The target is a type II bacterial toxin-antitoxin system ParE-like toxin domain-containing protein from Nitrososphaerota incertae sedis.

Target sequence: MWDADFDNLFRRQYKRLDSQLQKRVDDAVAEIVGSEDPTKLGEQKRGHLKHFYAYDLGRQYRIIYNISYNTKTIIFSNVGSHKQVYGKD

Starting nanobody, numbered sequentially along the chain: QVQLQESGGGLVQAGGSLRLSCAASGTRFRLYVTGWYRQAPGKEREFVATIGILGSTEYADSVKGRFTISRDNAKNTVYLQMNSLKPEDTAVYYCAVIKARLGGGLIRNVYWGQGTQVTVSS

Modelled complex:
């Protein structure tokens, strides 16, 4: 359905997750790329991040992704806790 | 249509090695959790190994240190290297692709291959 691009930061953050969270991410990626409308699976961000969506993994963890319609690709930017995903703010 | 074809099974003496291959069409292994399960006669199908979307691996305790799962995304192929084989490893080995959907609860659709027989003699 959709292709996927995993940013280098996403890859590093994924490697730091424990095995249970990695399984949750694997399931979430499969759901997002296999969906007809991936915008319905995440909460749209606001302001400067309005092109990004946050998929809730539970327990304060989330995946940040956006959608390239012209390449039909989901771009996975970040995964982690609120602090790890949104940075020093 | 997802189609999975295993190969590389056969008869081998205890202590020997085999390498199983699984080629896929109708799906891309790099986008999904893939793995190997096995079923001995009269037993339920059991987990052997999985490889995640970014290469993380998990193994059943009974095969750790002896079996290695790997994936070649360019060839859309998953491998299981089986070393130090024991008679209790005798089973039909199935390749699997796991596609998940969260429609009111986690729903996993598992796509299975036809299986390849591995027989380990004493």
């Amino acid at each position: 359905m959709w292709d996927a691009d995993f940013d280098n930061l996403f890859r590093r953050q994924y490697k730091r997750l424990d095995s249970q969270l990695q399984k949750r991410v694997d399931d979430a990626v499969a759901e997002i790329v296999g969906s007809e409308d991936p915008t319905k699976l995440g909460e749209q961000k606001r302001g400067h991040l309005k092109h990004f969506y946050a998929y809730d993994l539970g327990r304060q963890y989330r995946i940040i992704y956006n959608i390239s319609y012209n390449t039909k690709t989901i771009i996975f930017s970040n995964v982690g806790s609120h602090k790890q995903v949104y940075g020093k703010d | 249509q997802v189609q999975l074809q295993e190969s590389g099974g056969g008869l081998v003496q205890a202590g020997g090695s085999l390498r199983l291959s699984c080629a896929a069409s109708g799906t891309r292994f790099r986008l999904y959790v893939t793995g190997w399960y096995r079923q001995a006669p009269g037993k339920e199908r059991e987990f052997v190994a999985t490889i995640g979307i970014l290469g993380s691996t998990e193994y059943a305790d009974s095969v750790k240190g002896r079996f290695t799962i790997s994936r070649d995304n360019a060839k859309n192929t998953v491998y299981l290297q089986m070393n130090s084989l024991k008679p209790e490893d005798t089973a039909v080995y199935y390749c699997a692709v796991i596609k998940a959907r969260l429609g009111g609860g986690l729903i996993r659709n598992v796509y299975w291959g036809q299986g390849t027989q591995v027989t380990v003699s004493s």

Every structure and binding outcome here comes from prediction rather than measurement.

## Candidate 1

R28Q+A100I is expected to be a weaker binder than the starting nanobody, which remains the parent sequence. Binder Arg28 in CDR1 originally grazes target Asp3, and binder Ala100 in CDR3 lies near target Ala30 and Glu31. The candidate cannot be placed reliably. Isoleucine may be too bulky beside the target helix, though neither substitution is tested alone.

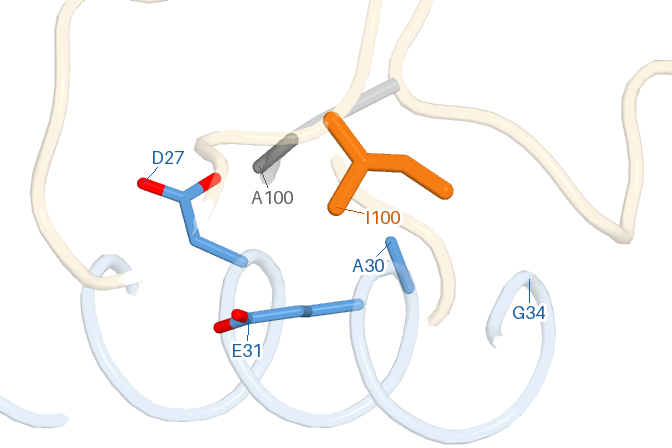
A100I beside target Asp27, Ala30 and Glu31, with the old side chain gray, the new one orange and target residues blue. Only one of the repeated predictions is pictured each time, with dashes for its possible hydrogen bonds; the text follows the consensus of the predictions, so the two can differ.

## Candidate 2

With I53P in CDR2, a stronger binder is expected, and this becomes the parent sequence. Isoleucine rests against target Val29; proline keeps that contact and adds target Asp26, which also gains a hydrogen bond from the backbone of binder Gly55. Proline's ring probably holds the loop in a shape that presents its backbone to the aspartate.

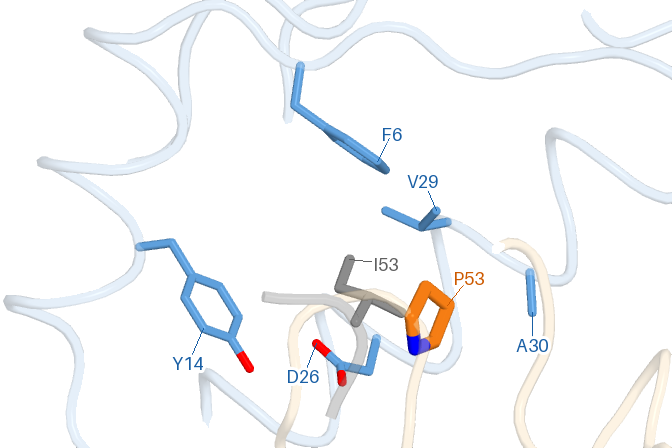
I53P with target Asp26, Val29 and Ala30.

## Candidate 3

F29L+S56A+L106S is expected to be a much stronger binder, and all three substitutions carry forward. Binder Ala56 gives up serine's side-chain hydrogen bond to target Asp26 and nestles against it instead, retaining backbone bonds to target Tyr14 and Asp26 and contact with Gln22 and Lys23. Binder Pro53 also reaches target Ala30. Binder positions 29 and 106 make no lasting contact before or after, but could contribute indirectly.

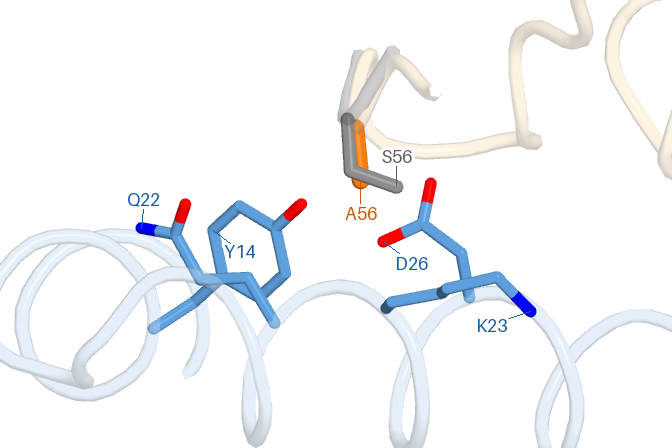
S56A among target Tyr14, Gln22, Lys23 and Asp26.

## Candidate 4

L54Y is predicted to make a much weaker binder. Leu54 in CDR2 sits against the aromatic cluster of target Phe6, Phe10 and Tyr14, with its backbone bonded to target Asp26. Tyrosine yields no dependable binding arrangement, suggesting that this hydrophobic site cannot accommodate its longer ring and polar hydroxyl.

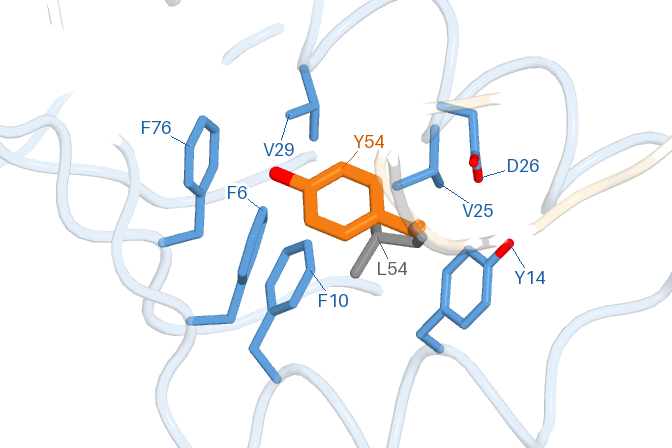
L54Y overlaid on the parent pose, with target Phe6, Phe10 and Tyr14.

## Candidate 5

A weaker binder is expected from G52S+P53A+A56Y. The nanobody shifts: its Ser52 skims target Tyr14 and Asp26, its Ala53 leaves the helix for target Phe6, and its Tyr56 meets target Tyr14 and Lys15. New contacts form elsewhere, but binder positions 54, 55 and 56 lose their backbone bonds to target Asp26, which plausibly outweighs the gains.

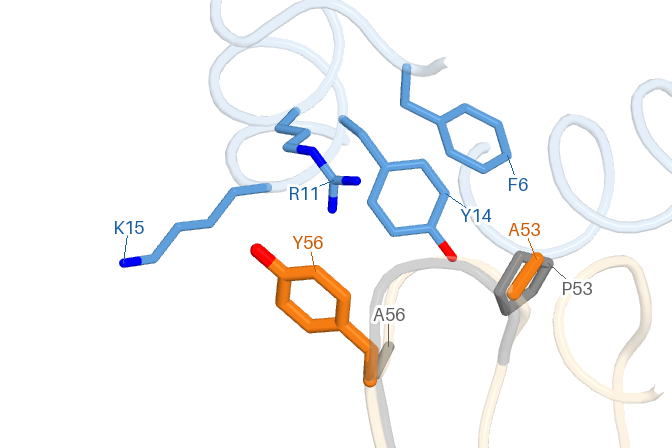
A56Y+P53A near target Phe6, Tyr14 and Lys15, with the old binder overlaid on the new pose.

## Candidate 6

E58D+G103K leaves predicted binding about the same and is not kept. Binder Asp58 preserves glutamate's contact with target Lys23 and adds a salt bridge, without evident net benefit. Binder position 103 has no stable partner as either glycine or lysine.

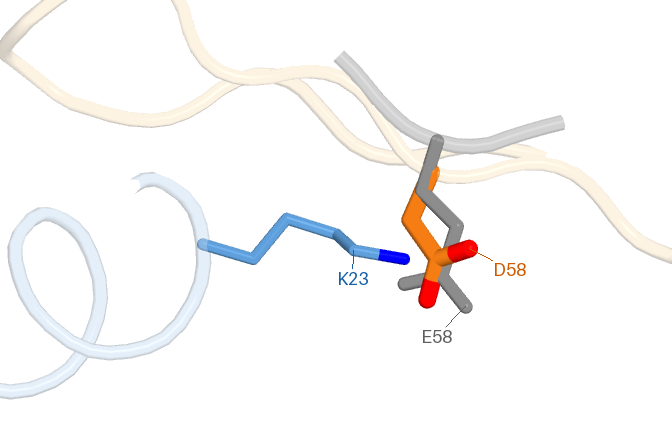
E58D beside target Lys23.

## Candidate 7

R30M+G52K is expected to be a much weaker binder. Methionine cannot reproduce the salt bridge from binder Arg30 to target Asp3, and lysine adds a long side chain where binder Gly52 just brushes target Asp26. Lost charge pairing, crowding or both could explain why no reliable complex emerges.

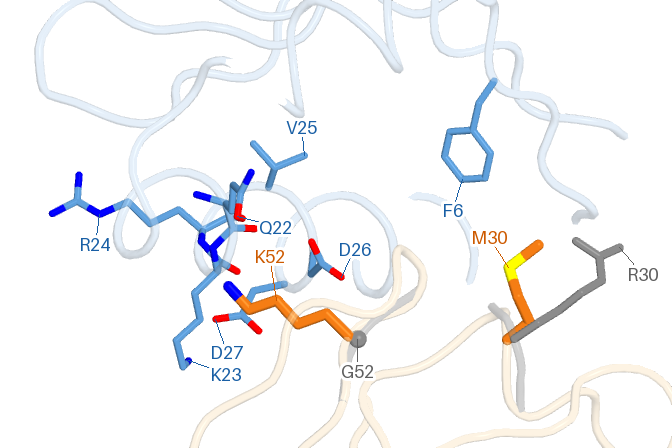
R30M+G52K overlaid on the parent pose, with target Phe6, Lys23 and Asp26.

## Candidate 8

For L102S+G103K, expected binding is essentially unchanged, and the parent sequence stays. Neither CDR3 position engages the target consistently before or after, which fits the lack of effect.

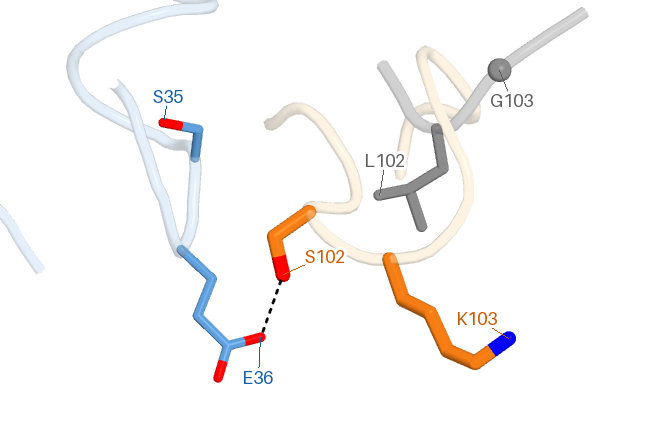
L102S+G103K near target Ser35 and Glu36, with the old binder overlaid on the new pose.

## Candidate 9

L31I+V33P+A56L gives a much weaker predicted binder. Binder Ile31 only skims target Ala4 and Val33, where leucine sits firmly, while binder position 33 stays in light contact. Binder Leu56 lacks alanine's backbone bonds to target Tyr14 and Asp26, and neighboring Pro53 and Leu54 lose contacts too. The larger side chain may displace CDR2, although the CDR1 substitutions could share responsibility.

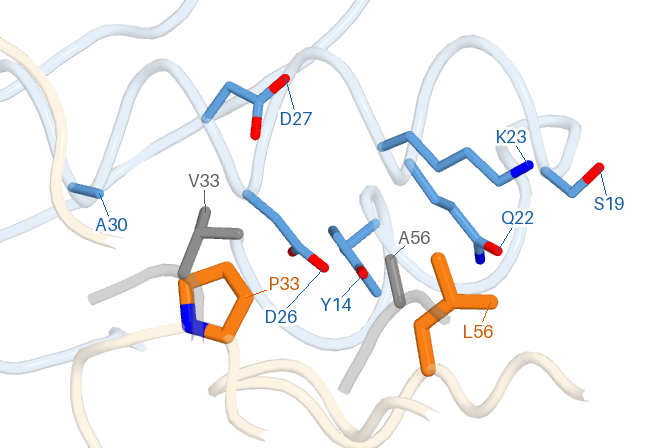
A56L+V33P with target Tyr14, Gln22, Lys23 and Asp26.

## Candidate 10

A much weaker binder is expected with R28Y+R30H+V33Y. Binder Arg28 and Arg30 both form salt bridges with target Asp3 in the parent sequence, and neither replacement is reliably positive. Tyrosine may also crowd the place where binder Val33 approaches target Asp26, Asp27 and Ala30. The candidate's placement is uncertain.

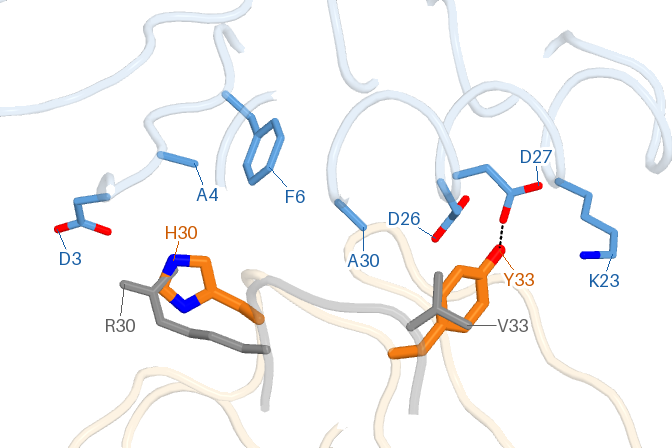
V33Y+R30H with target Asp3, Asp26, Asp27 and Ala30.

## Candidate 11

A56E alone is expected to produce a much weaker binder. Binder Ala56 fits closely against target Gln22, Lys23 and Asp26, whereas the glutamate version has no trustworthy pose. Extra bulk and a negative charge next to Asp26 are the likely problems.

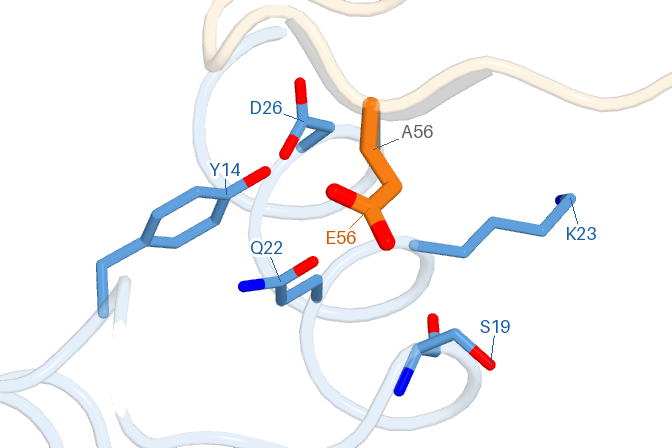
A56E overlaid on the parent pose, with target Gln22, Lys23 and Asp26.

## Candidate 12

R101V+L102S is expected to be a stronger binder and becomes the parent sequence. Both CDR3 positions, previously unengaged, now lightly touch target Glu31. Binder Val33, Ala56 and Ala100 settle against target Asp26, Tyr14 and Asp27, respectively. Meanwhile, binder Pro53 loses target Val29 and Ala30, and binder Leu54 loses its backbone bond to Asp26.

The benefit may come from this broader adjustment. L102S brings no gain in candidate 8, which hints at Val101 without isolating it.

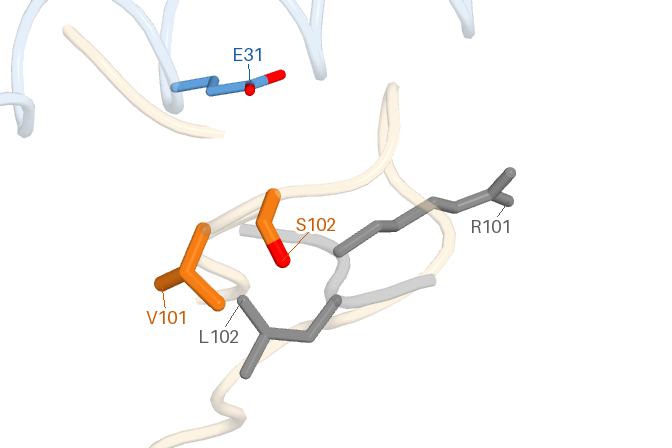
R101V+L102S near target Glu31, with the old binder overlaid on the new pose.

## Candidate 13

R28K+P53I+R108V is predicted to be a much weaker binder. It removes the salt bridge between binder Arg108 and target Asp27 and reverses the helpful proline substitution beside target Asp26. Lysine at least preserves the charge of binder Arg28 near target Asp3. With no credible pose, the individual effects remain unresolved.

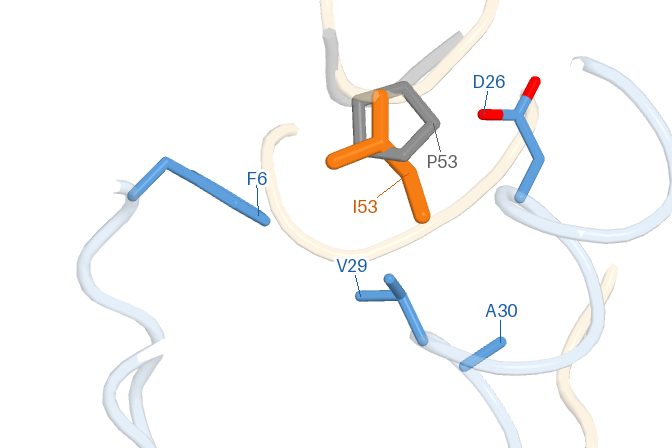
P53I with target Phe6, Asp26, Val29 and Ala30.

## Candidate 14

With P53Y+A100D, the expectation is a much weaker binder. Binder Pro53 and Ala100 lie against target Asp26 and Asp27, respectively. Tyrosine trades a compact, constrained ring for a bulky one, and aspartate probably repels the acidic helix. No convincing complex is predicted.

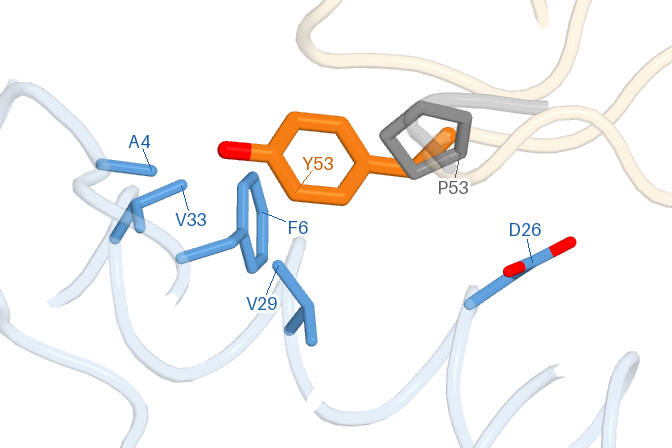
P53Y with target Phe6, Asp26 and Val29.

## Candidate 15

Y32R+G52L is expected to yield a much weaker binder. Binder Tyr32 covers target Ala30 and Val33, a nonpolar patch that seems ill suited to arginine. Leucine may overfill the space between binder Gly52 and target Asp26. The candidate does not dock dependably, so both explanations are tentative.

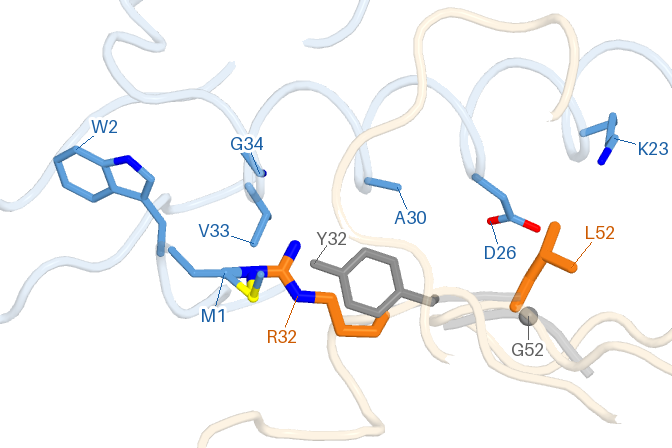
Y32R+G52L with target Asp26, Ala30 and Val33.

## Candidate 16

The prediction for L31R+V33D+G105Y is a much weaker binder. Charges replace binder Leu31, which contacts target Ala4 and Val33, and binder Val33, which contacts target Asp26. Tyrosine adds bulk where binder Gly105 grazes target Asp27 and Glu31. Lost hydrophobic contact and repulsion between aspartates could account for the unsettled pose.

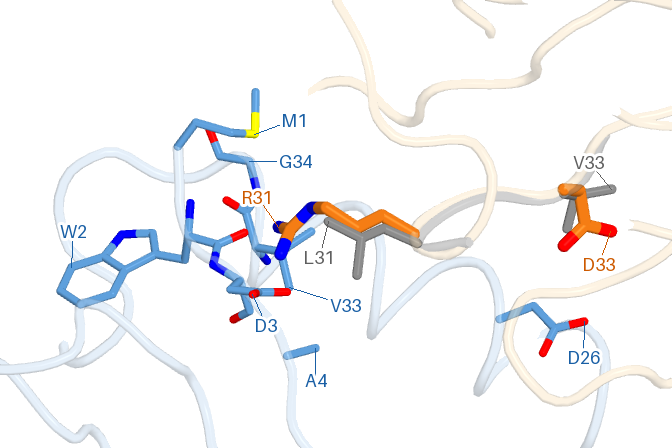
L31R+V33D overlaid on the parent pose, with target Ala4, Asp26 and Val33.

## Candidate 17

R28I+E58D+V101R is expected to be a much weaker binder. Binder Ile28 loses arginine's contact with target Asp3, the restored Arg101 leaves target Glu31, and binder Ala100 no longer rests on target Asp27. Binder Asp58 still pairs with target Lys23 and is tolerated in candidate 6, making the other substitutions likelier causes.

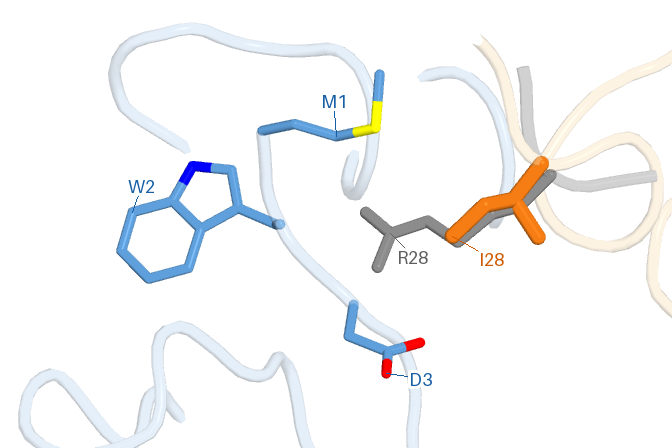
R28I beside target Met1, Trp2 and Asp3.

## Candidate 18

E58Q+G104K is expected to be a comparable binder and is not adopted. Binder Gln58 gives up the salt bridge to target Lys23. Binder Lys104 leans on target Tyr55, which glycine only grazes, and the backbone of binder Gly103 bonds to target Glu31. These effects may cancel, or each may be small.

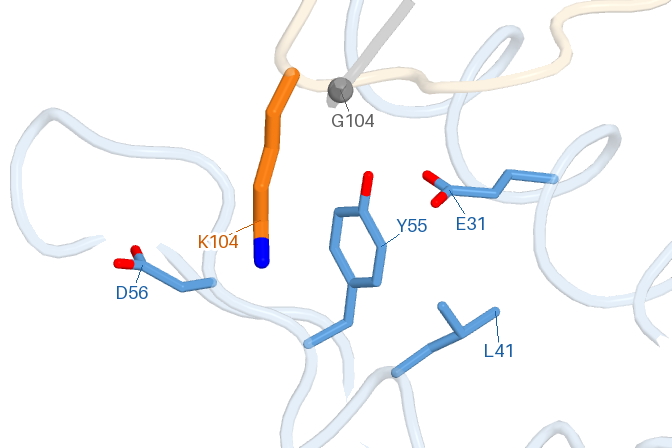
G104K with target Glu31 and Tyr55.

## Candidate 19

R30H+P53G results in a much weaker predicted binder. Binder His30 merely brushes target Asp3 and Ala4, losing arginine's salt bridge, while binder Gly53 loses proline's contact with target Asp26. Glycine probably loosens CDR2 as well, but either substitution could drive the decline.

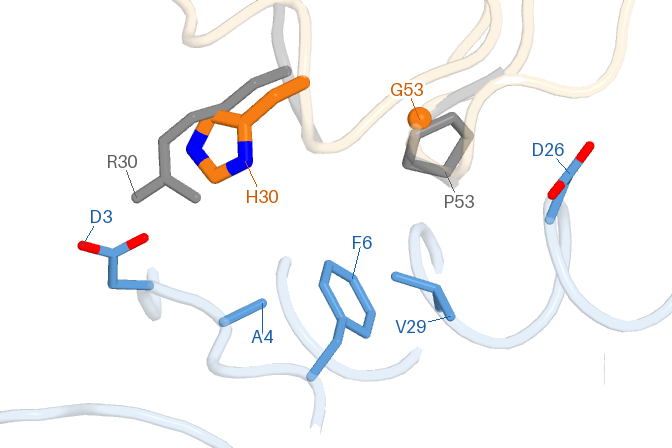
R30H+P53G with target Asp3, Ala4 and Asp26.

## What the predictions favor

Candidate 12 is the best overall. It carries F29L+I53P+S56A+R101V+L102S+L106S and is expected to be a much stronger binder than the starting nanobody.

Final sequence: QVQLQESGGGLVQAGGSLRLSCAASGTRLRLYVTGWYRQAPGKEREFVATIGPLGATEYADSVKGRFTISRDNAKNTVYLQMNSLKPEDTAVYYCAVIKAVSGGGSIRNVYWGQGTQVTVSS

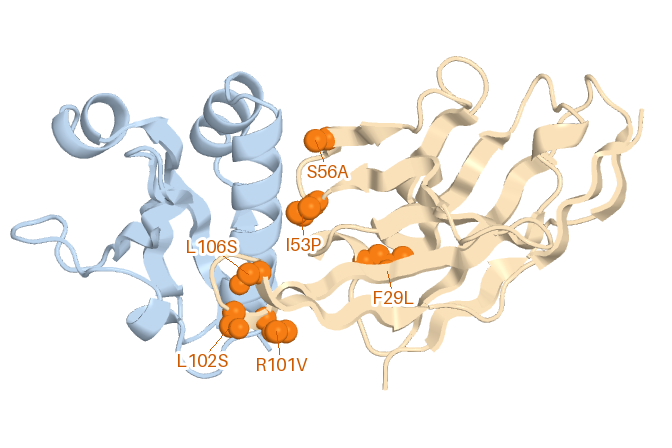
The final complex, with the target pale blue, the binder pale orange and side chains that differ from the start as orange spheres.

The predictions favor a compact CDR2, with Pro53 against target Asp26, Leu54 against target Phe6, Phe10 and Tyr14, and a small Ala56 beside that tyrosine. Single substitutions support proline at 53 and argue against tyrosine at 54 and glutamate at 56. Every replacement of binder Gly52 fares worse, though always alongside other changes.

Elsewhere the evidence comes from combined substitutions. It favors binder Arg28 and Arg30 near target Asp3, binder Arg108 paired with target Asp27, and the hydrophobic surfaces of binder Leu31 and Tyr32 over target Ala4, Ala30 and Val33. Small, uncharged side chains suit binder positions 33 and 100, and the Val101 and Ser102 pair is worth keeping. Binder positions 58, 103 and 104 appear more tolerant.

The predictions discourage adding bulk to the CDR2 turn, placing acidic side chains beside target Asp26 or Asp27, and removing the arginines that meet the target's aspartates.